Target, thioredoxin from Halobacteria: MDAAVVRHLDDERDFEAFVTSHEVVLVEFYTTGCPKCAAMEPVLGTVARATGVPVGLCDLGSVPVVERFDIASTPTLILFTNGDPADRLAEGFVGADRLVEFVDAVQE

Starting design, a 91-residue minibinder: DDREIARSLTLADARRIRREMEELAEEYEGLDKDRVVAIASFYSRVANLFVMYLLDRGEEDRELMGAATMAHVAAEDLYLEVKRRLKRERQ

Modelled complex:
């Protein structure tokens, strides 16, 4: 619903700016046509609101720099702290409650 | 069994769940918040299982998938919001 709390990362520079501009951010890596990724998108809005952590959406087909993260499946969620990957979750579709726990664990 | 309930849901059910959770989200301030949390928790679990069931069976009906995911999100939004409100009220 609130587009301001979840944003698409359109290219390499946008991705780098996003992950370095905040102490903690969450990025979902997805591909067009992924049913689990489509189901996850509204869940991420809930997560952003519940945690206050910015959420970015990164299409693997559009942002080739992400190859360095060795994404093997979609959706994959990576928490970044000050621009560095801190943890990842690649369990397919998960609910907001699980993601909030994932995000909160890194902030403790 | 929550899984059995989830598998029996229809498009109309998913739309009704979303609508009811959104209405509760607007009205819960004057209600018994422990009961609202319990209702939201139940529907969040059931809707989550329904989405997973549809994904596992390869469901291609976009209207049904959309309704299921929105029912799930509405229930989770309400659950997390009211749970946070109760925590604040008890501090």
């Amino acid at each position: 619903m609130d587009a301001a709390v979840v944003r698409h990362l359109d290219d390499e520079r946008d991705f780098e700016a996003f992950v370095t501009s905040h102490e903690v951010v969450l990025v979902e890596f997805y591909t067009t046509g992924c049913p689990k990724c489509a189901a996850m998108e509204p869940v991420l809005g809930t997560v952003a609101r519940a945690t206050g952590v910015p959420v970015g959406l990164c299409d693997l087909g559009s942002v080739p720099v992400v190859e360095r993260f060795d994404i093997a499946s979609t959706p994959t969620l990576i928490l970044f702290t000050n621009g560095d990957p801190a943890d990842r979750l690649a369990e397919g579709f998960v609910g907001a409650d699980r993601l909030v726990e994932f995000v909160d664990a890194v902030q403790e | 069994d929550d899984r059995e309930i989830a598998r029996s849901l229809t498009l109309a059910d998913a739309r009704r769940i979303r609508r009811e959770m959104e209405e509760l989200a607007e009205e819960y301030e004057g209600l018994d918040k422990d009961r609202v949390v319990a209702i939201a928790s139940f529907y969040s679990r059931v809707a989550n299982l329904f989405v997973m069931y549809l994904l596992d069976r390869g469901e291609e009906d976009r209207e049904l998938m959309g309704a299921a995911t929105m029912a799930h999100v509405a229930a989770e939004d309400l659950y997390l919001e009211v749970k946070r409100r109760l925590k604040r009220e008890r501090q």

The site is a largely nonpolar patch formed by target helix residues, including Pro35, Lys36, Pro42, Val43, Thr46 and Ala96, and a loop carrying Phe93 and Gly95. On binder helix 3, Val51, Met52 and Leu55 gather against target Phe93. On helix 4, Met70, His72, Val73, Glu76 and Asp77 cover the adjoining surface. Nothing here is measured: all structures and all effects on binding are computed predictions.

The starting design is the first lead. Residues belong to the binder unless marked as the target's.

## Variant 1

Glu76Arg/Arg84Met ranks far worse than the starting design, which stays the lead. There, Glu76 rests against target Ala96, and Arg84, farther along helix 4, grazes target Ala50. The variant cannot be placed reliably on the target, so its contacts offer no explanation and neither change can be singled out.

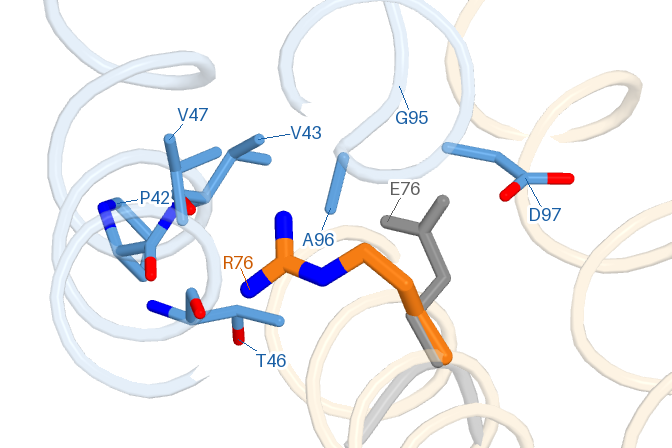
Glu76Arg overlaid on the lead's pose, with the old side chain gray, the new one orange and target residues, including Thr46, Ala96 and Asp97, blue. Throughout, dashed lines are the polar contacts of just the one model drawn; only those that persist from model to model count as bonds in the text.

## Variant 2

Asn48Asp/Leu55Asn is predicted to be severely damaging. In the current lead, Asn48 on helix 3 only brushes target Phe93, while Leu55 lies against target Pro35, Lys36 and Phe93. No dependable complex emerges for the variant. Adding a charge and removing a leucine beside an aromatic ring plausibly spoils nonpolar packing, though each change's share is unknown.

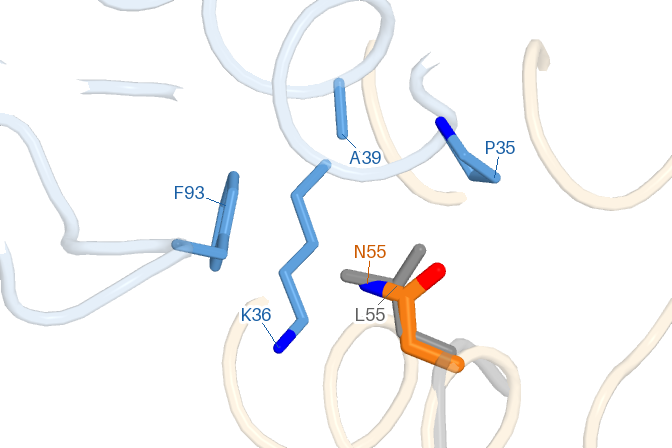
Leu55Asn overlaid on the lead's pose, with target Pro35, Lys36 and Phe93.

## Variant 3

For His72Glu/Arg84Tyr, the predicted effect is strongly negative. His72 on helix 4 sits against target Gly95 in the lead, and Arg84 just reaches target Ala50. The variant's position is uncertain. A glycine leaves the backbone exposed, which may suit a flat ring better than a carboxylate, but the tyrosine could also be responsible.

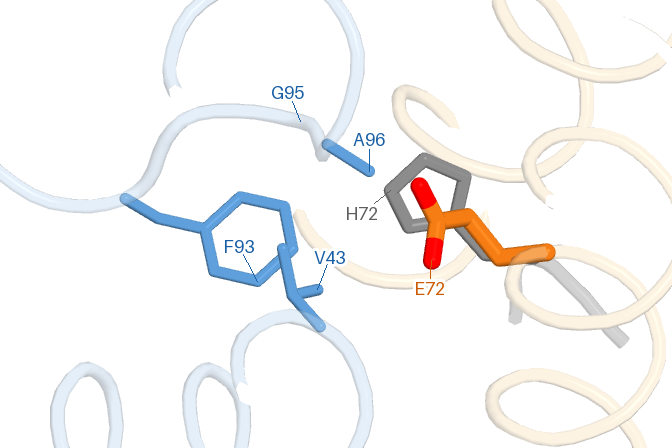
His72Glu with target Val43, Phe93, Gly95 and Ala96.

## Variant 4

Thr69Val/Asp77Ser ranks better and becomes the current lead. On helix 4, Thr69 only skims target Ala39 and Pro42, whereas valine, with a methyl in place of the hydroxyl, packs against both. Asp77 gives up a hydrogen bond to target Thr46 and a salt bridge to target Arg49, leaving serine in faint contact with that threonine. Better nonpolar packing may outweigh the lost polar bonds, but the changes are not tested apart.

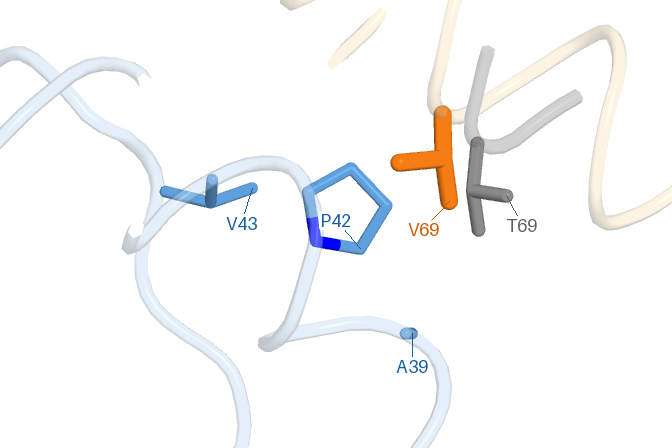
Thr69Val with target Ala39, Pro42 and Val43.

## Variant 5

With Val73Leu/Arg84Asp, the modelled interface deteriorates sharply. The lead's Val73, on helix 4, nestles against target Pro42 and Val43, while Arg84 is peripheral, near target Ala50. The variant has no trustworthy placement. Leucine may be too long for the valine's space, the charge reversal may be costly, or both.

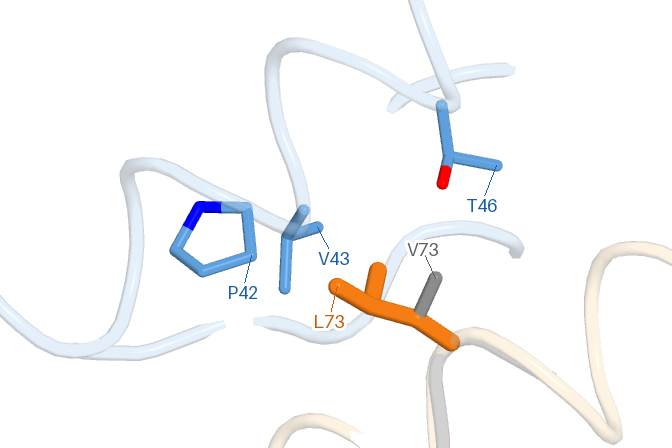
Val73Leu overlaid on the lead's pose, with target Pro42, Val43 and Thr46.

## Variant 6

Glu76Arg/Arg84Tyr ranks far worse than the current lead. In that design Glu76 touches target Ala96 and Asp97, bringing two negative charges close, and Arg84 grazes target Ala50. Arginine at 76 might be expected to pair with the aspartate, yet no convincing complex results. Its bulk is one possible cause and the loss of Arg84 another.

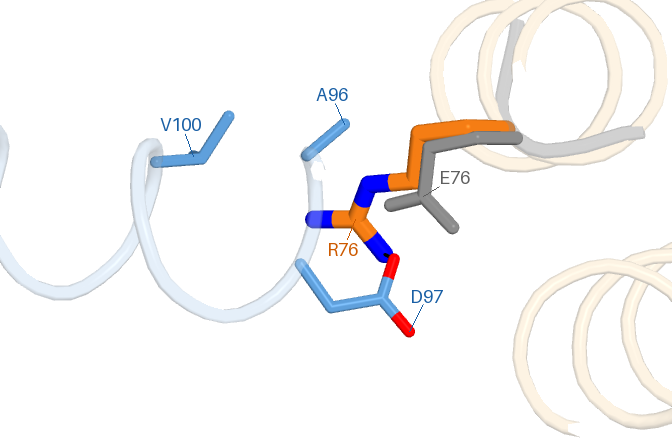
Glu76Arg with target Ala96, Asp97 and Val100.

## Variant 7

Leu55Met has a large negative predicted effect. Leucine spans target Pro35, Lys36 and Phe93, but with methionine the binder cannot be positioned with confidence. Since this change comes alone, nonpolar character seems insufficient here. The branched shape of leucine probably fits better than a flexible, unbranched chain.

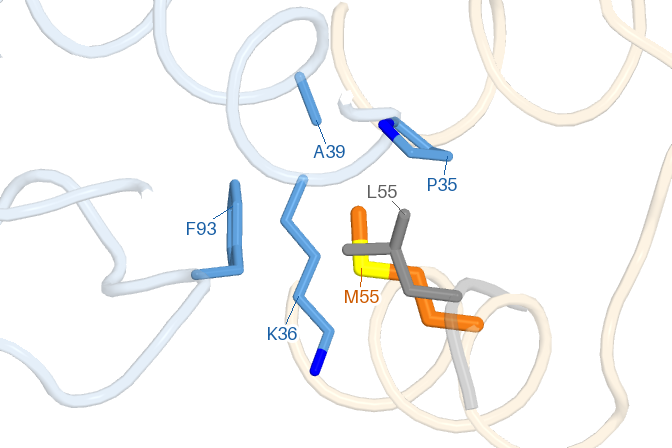
Leu55Met with target Pro35, Lys36, Ala39 and Phe93.

## Variant 8

Asn48Val/Met52Val is predicted to be advantageous, and both helix 3 changes are carried forward. Asn48 makes only glancing contact with target Phe93, Gly95 and Asp97, while Val48 settles against the phenylalanine. Shortening Met52 to valine gives up most of its contact with that same residue. A nonpolar partner for the ring at 48 is a plausible source of the gain, although the pair shares the credit.

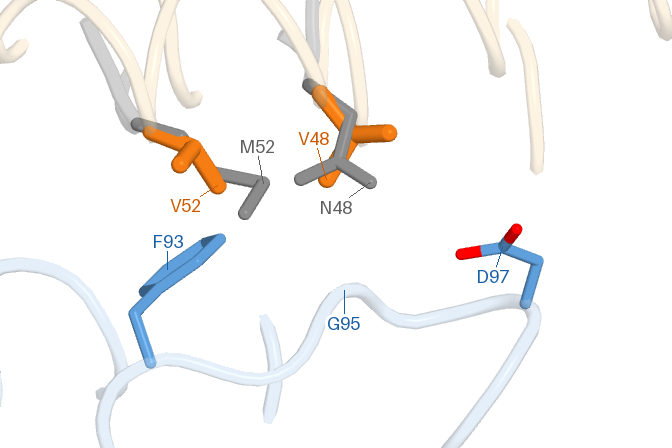
Asn48Val/Met52Val with target Phe93, Gly95 and Asp97.

## Variant 9

With Glu76Ser, the modelled interface improves, giving a new lead. Glutamate presses on target Ala96 and the like-charged Asp97; serine only brushes these and target Thr46. Elsewhere, His72 gains packing with target Val43, Ser77 a hydrogen bond to target Thr46, and Tyr79 contact with target Asp97, while Met70 eases off target Pro42. A small neutral residue likely relieves repulsion and crowding, letting helix 4 seat better.

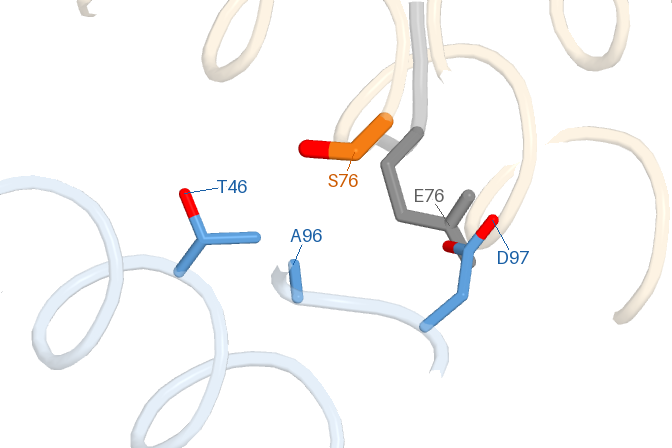
Glu76Ser with target Thr46, Ala96 and Asp97.

## Variant 10

His72Tyr is predicted to be tolerated, ranking about level with the current lead, which keeps histidine. Both rings lie against target Val43 and Gly95 and hydrogen-bond to the backbone of target Ala96. Tyrosine also reaches target Phe93, and Leu55 and Met70 pick up target Ala39 and Pro42 respectively. However, Val48 loses its packing with target Phe93, and Leu80 with target Val100, so gains and losses may cancel.

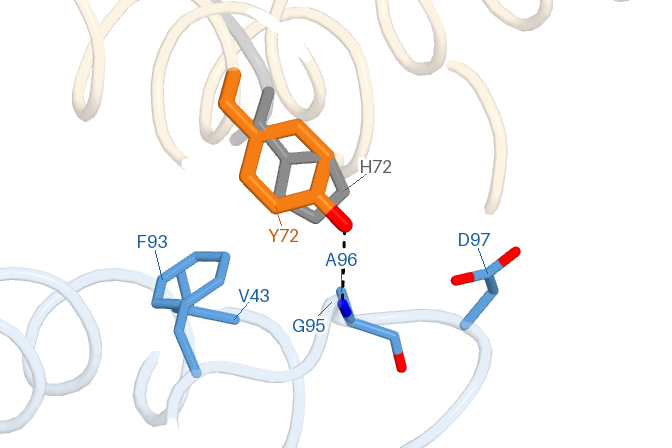
His72Tyr with target Val43, Phe93, Gly95 and Ala96.

## Variant 11

Val73Tyr/Leu80Met ranks far worse. The lead has Val73 against target Pro42 and Val43, and Leu80, two turns along helix 4, against target Val100. No reliable arrangement is found for the variant. Tyrosine may overfill the valine's space, but the methionine could contribute too.

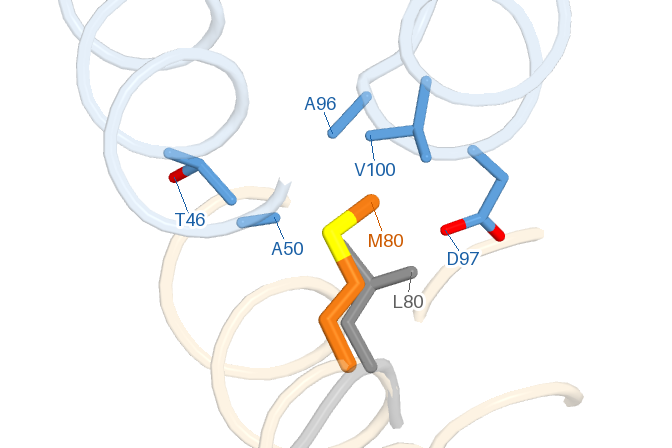
Leu80Met with target Thr46, Ala50 and Val100.

## Variant 12

The predicted effect of Leu80Lys is strongly negative. It removes the leucine that meets target Val100 and leaves the binding orientation unresolved. This single change suggests that position 80 needs nonpolar packing, with a charged amine being costly to hold against the target's valine.

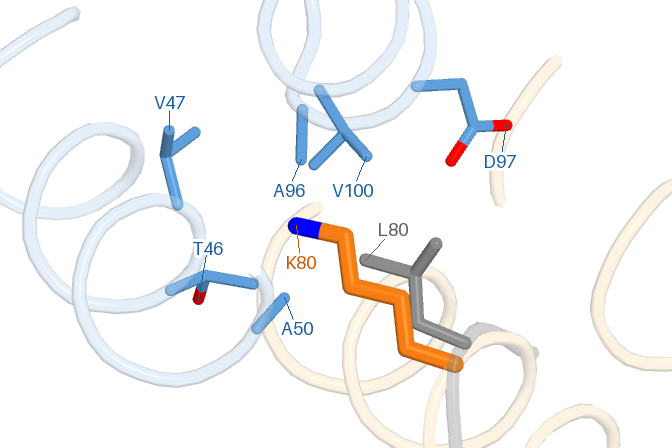
Leu80Lys overlaid on the lead's pose, with target Val47, Ala50 and Val100.

## Variant 13

His72Ile/Val73Tyr is predicted to be highly damaging. In the lead, these neighbours together cover target Pro42, Val43 and Gly95, and His72 bonds to the backbone of target Ala96. The variant yields no credible geometry to inspect. Isoleucine's side chain cannot make that hydrogen bond and tyrosine may crowd the target helix; either could account for the drop.

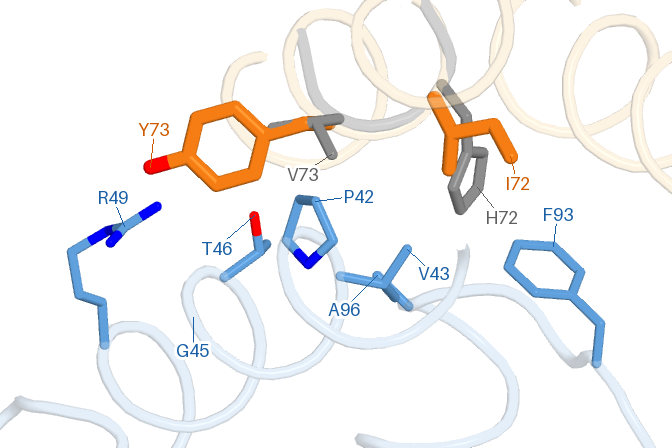
His72Ile/Val73Tyr overlaid on the lead's pose, with target Pro42, Val43 and Ala96.

## Variant 14

Ser77Gln leaves the ranking essentially unchanged, so serine stays. Glutamine keeps the hydrogen bond to target Thr46 and adds packing against it, while His72 loses its contact with target Val43. Position 77 appears to accept neutral polar side chains of quite different lengths.

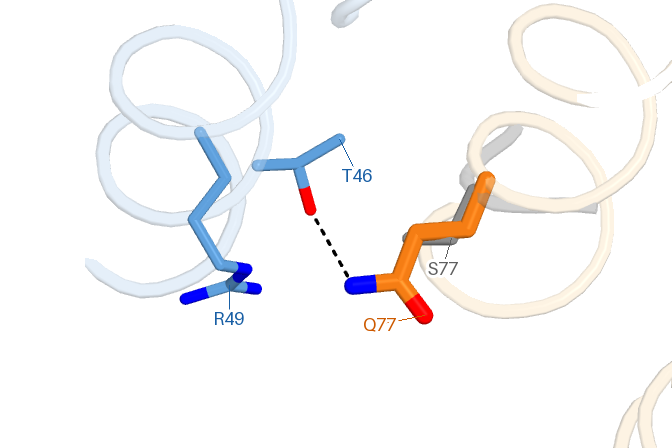
Ser77Gln with target Thr46 and Arg49.

## Variant 15

Leu55Glu/Arg84Lys ranks worse. Glutamate retains the leucine's contact with target Lys36 but not with Pro35 or Phe93, and Lys84 lacks even the arginine's light touch on target Ala50. Met70 replaces Val69 against target Pro42, and His72 parts from target Val43. Lost nonpolar cover at 55 seems the likelier cause, though this pair cannot establish it.

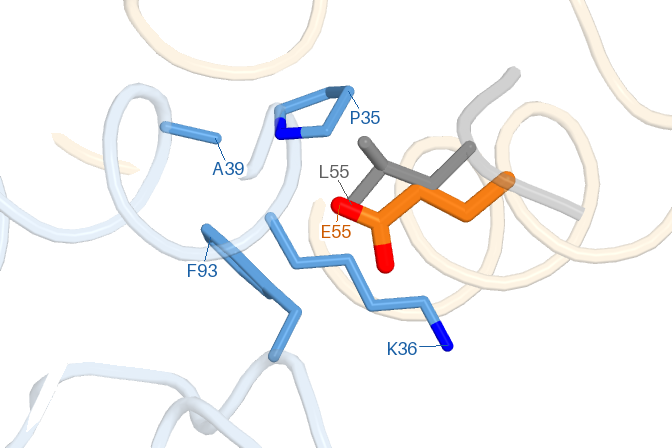
Leu55Glu with target Pro35, Lys36, Ala39 and Phe93.

## Variant 16

With Leu55Ser/Met70Val, the modelled interface deteriorates. Of the leucine's partners, serine keeps only target Lys36. Met70 grazes target Pro42 in the lead, whereas Val70 has no lasting contact, and His72 again loses target Val43. Serine is probably too small and polar to bridge target Pro35 and Phe93, although its effect is not isolated.

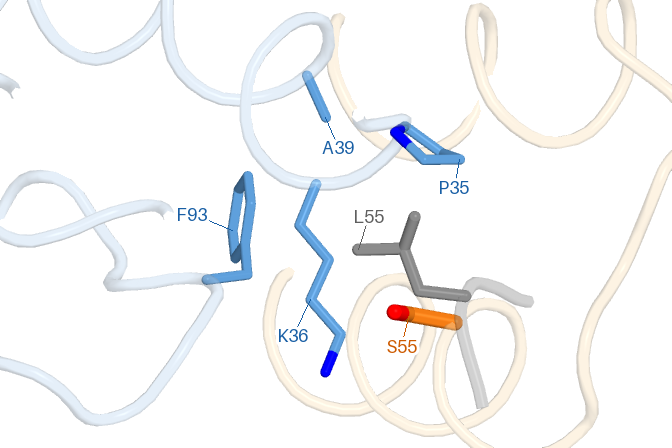
Leu55Ser with target Pro35, Lys36, Ala39 and Phe93.

## Variant 17

Ser44Lys/Leu55Tyr ranks far worse. On helix 3, Ser44 scarcely reaches target Asp97, while lysine packs against it and forms a salt bridge. Tyr55 keeps target Lys36 and Phe93 but loses Pro35. Met70 gains target Pro42, yet Val69, His72 and Tyr79 lose their packing with target Pro42, Val43 and Asp97 respectively. The larger side chains may shift helix 4, at a cost the salt bridge does not repay.

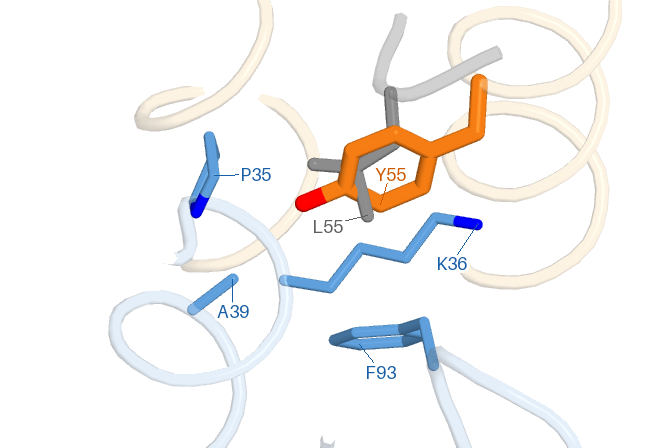
Leu55Tyr with target Pro35, Lys36, Ala39 and Phe93.

## Variant 18

Leu55Glu alone has a negative predicted effect. Glutamate stays against target Lys36 and gives up target Pro35 and Phe93. As in variant 15, Met70 takes over from Val69 at target Pro42, and His72 leaves target Val43. The match suggests that glutamate explains that earlier decline, with Arg84Lys adding little.

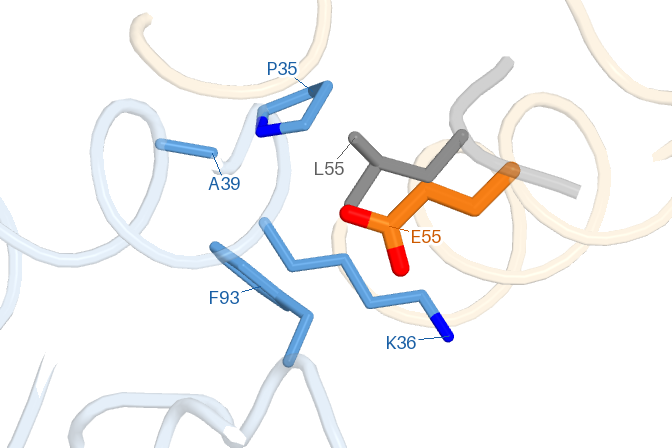
Leu55Glu beside target Pro35, Lys36, Ala39 and Phe93.

## Variant 19

Val73Phe/Leu80Glu is predicted to be very damaging. It replaces the valine on target Pro42 and Val43 and the leucine on target Val100, and no well-defined complex remains. Excess bulk at 73 and charge at 80 both fit the earlier results, but their effects cannot be separated here.

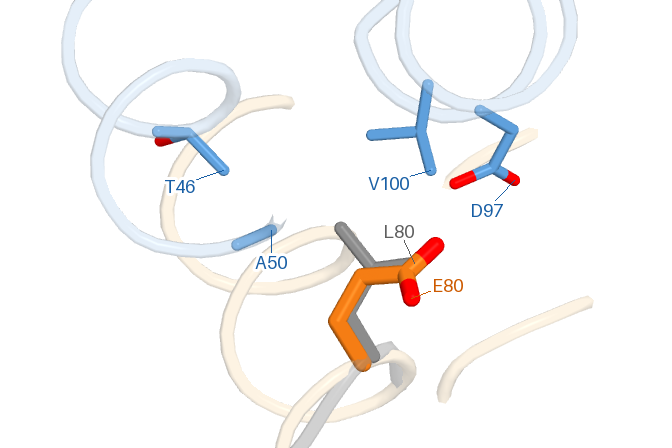
Leu80Glu overlaid on the lead's pose, with target Thr46, Asp97 and Val100.

## Final design

The best design is variant 9, which carries Asn48Val/Met52Val/Thr69Val/Glu76Ser/Asp77Ser. It ranks far better than the starting design, and its interface is predicted with confidence.

Final sequence: DDREIARSLTLADARRIRREMEELAEEYEGLDKDRVVAIASFYSRVAVLFVVYLLDRGEEDRELMGAAVMAHVAASSLYLEVKRRLKRERQ

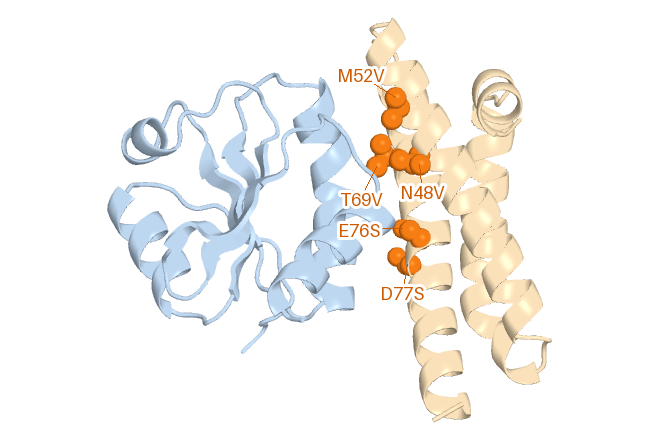
The whole final complex, with the target pale blue, the binder pale orange and side chains that differ from the start as orange spheres.

## What this target wants

The predictions favor closely fitted nonpolar side chains on both binder helices. On helix 3, Val48 and Val51 meet target Phe93, and Leu55 links it to target Pro35 and Lys36. Every variant that replaces this leucine ranks worse, even with methionine. On helix 4, the preferred residues are Val69 against target Ala39 and Pro42, Val73 against target Pro42 and Val43, and Leu80 against target Val100.

Among the polar positions, the models favor a hydrogen-bonding ring at 72, histidine or tyrosine, for the backbone of target Ala96, and serine or glutamine at 77 for target Thr46. A small neutral residue at 76 suits the space by target Asp97, where Tyr79 also packs.

The predictions argue against glutamate at 76 and charge at 80. They also discourage larger residues at 73, arginine at 76, and glutamate or isoleucine at 72, though only on evidence from paired changes. Arg84 is never changed alone, so its importance remains open. Overall, preserving the nonpolar fit appears to matter more to predicted binding than keeping or adding a salt bridge.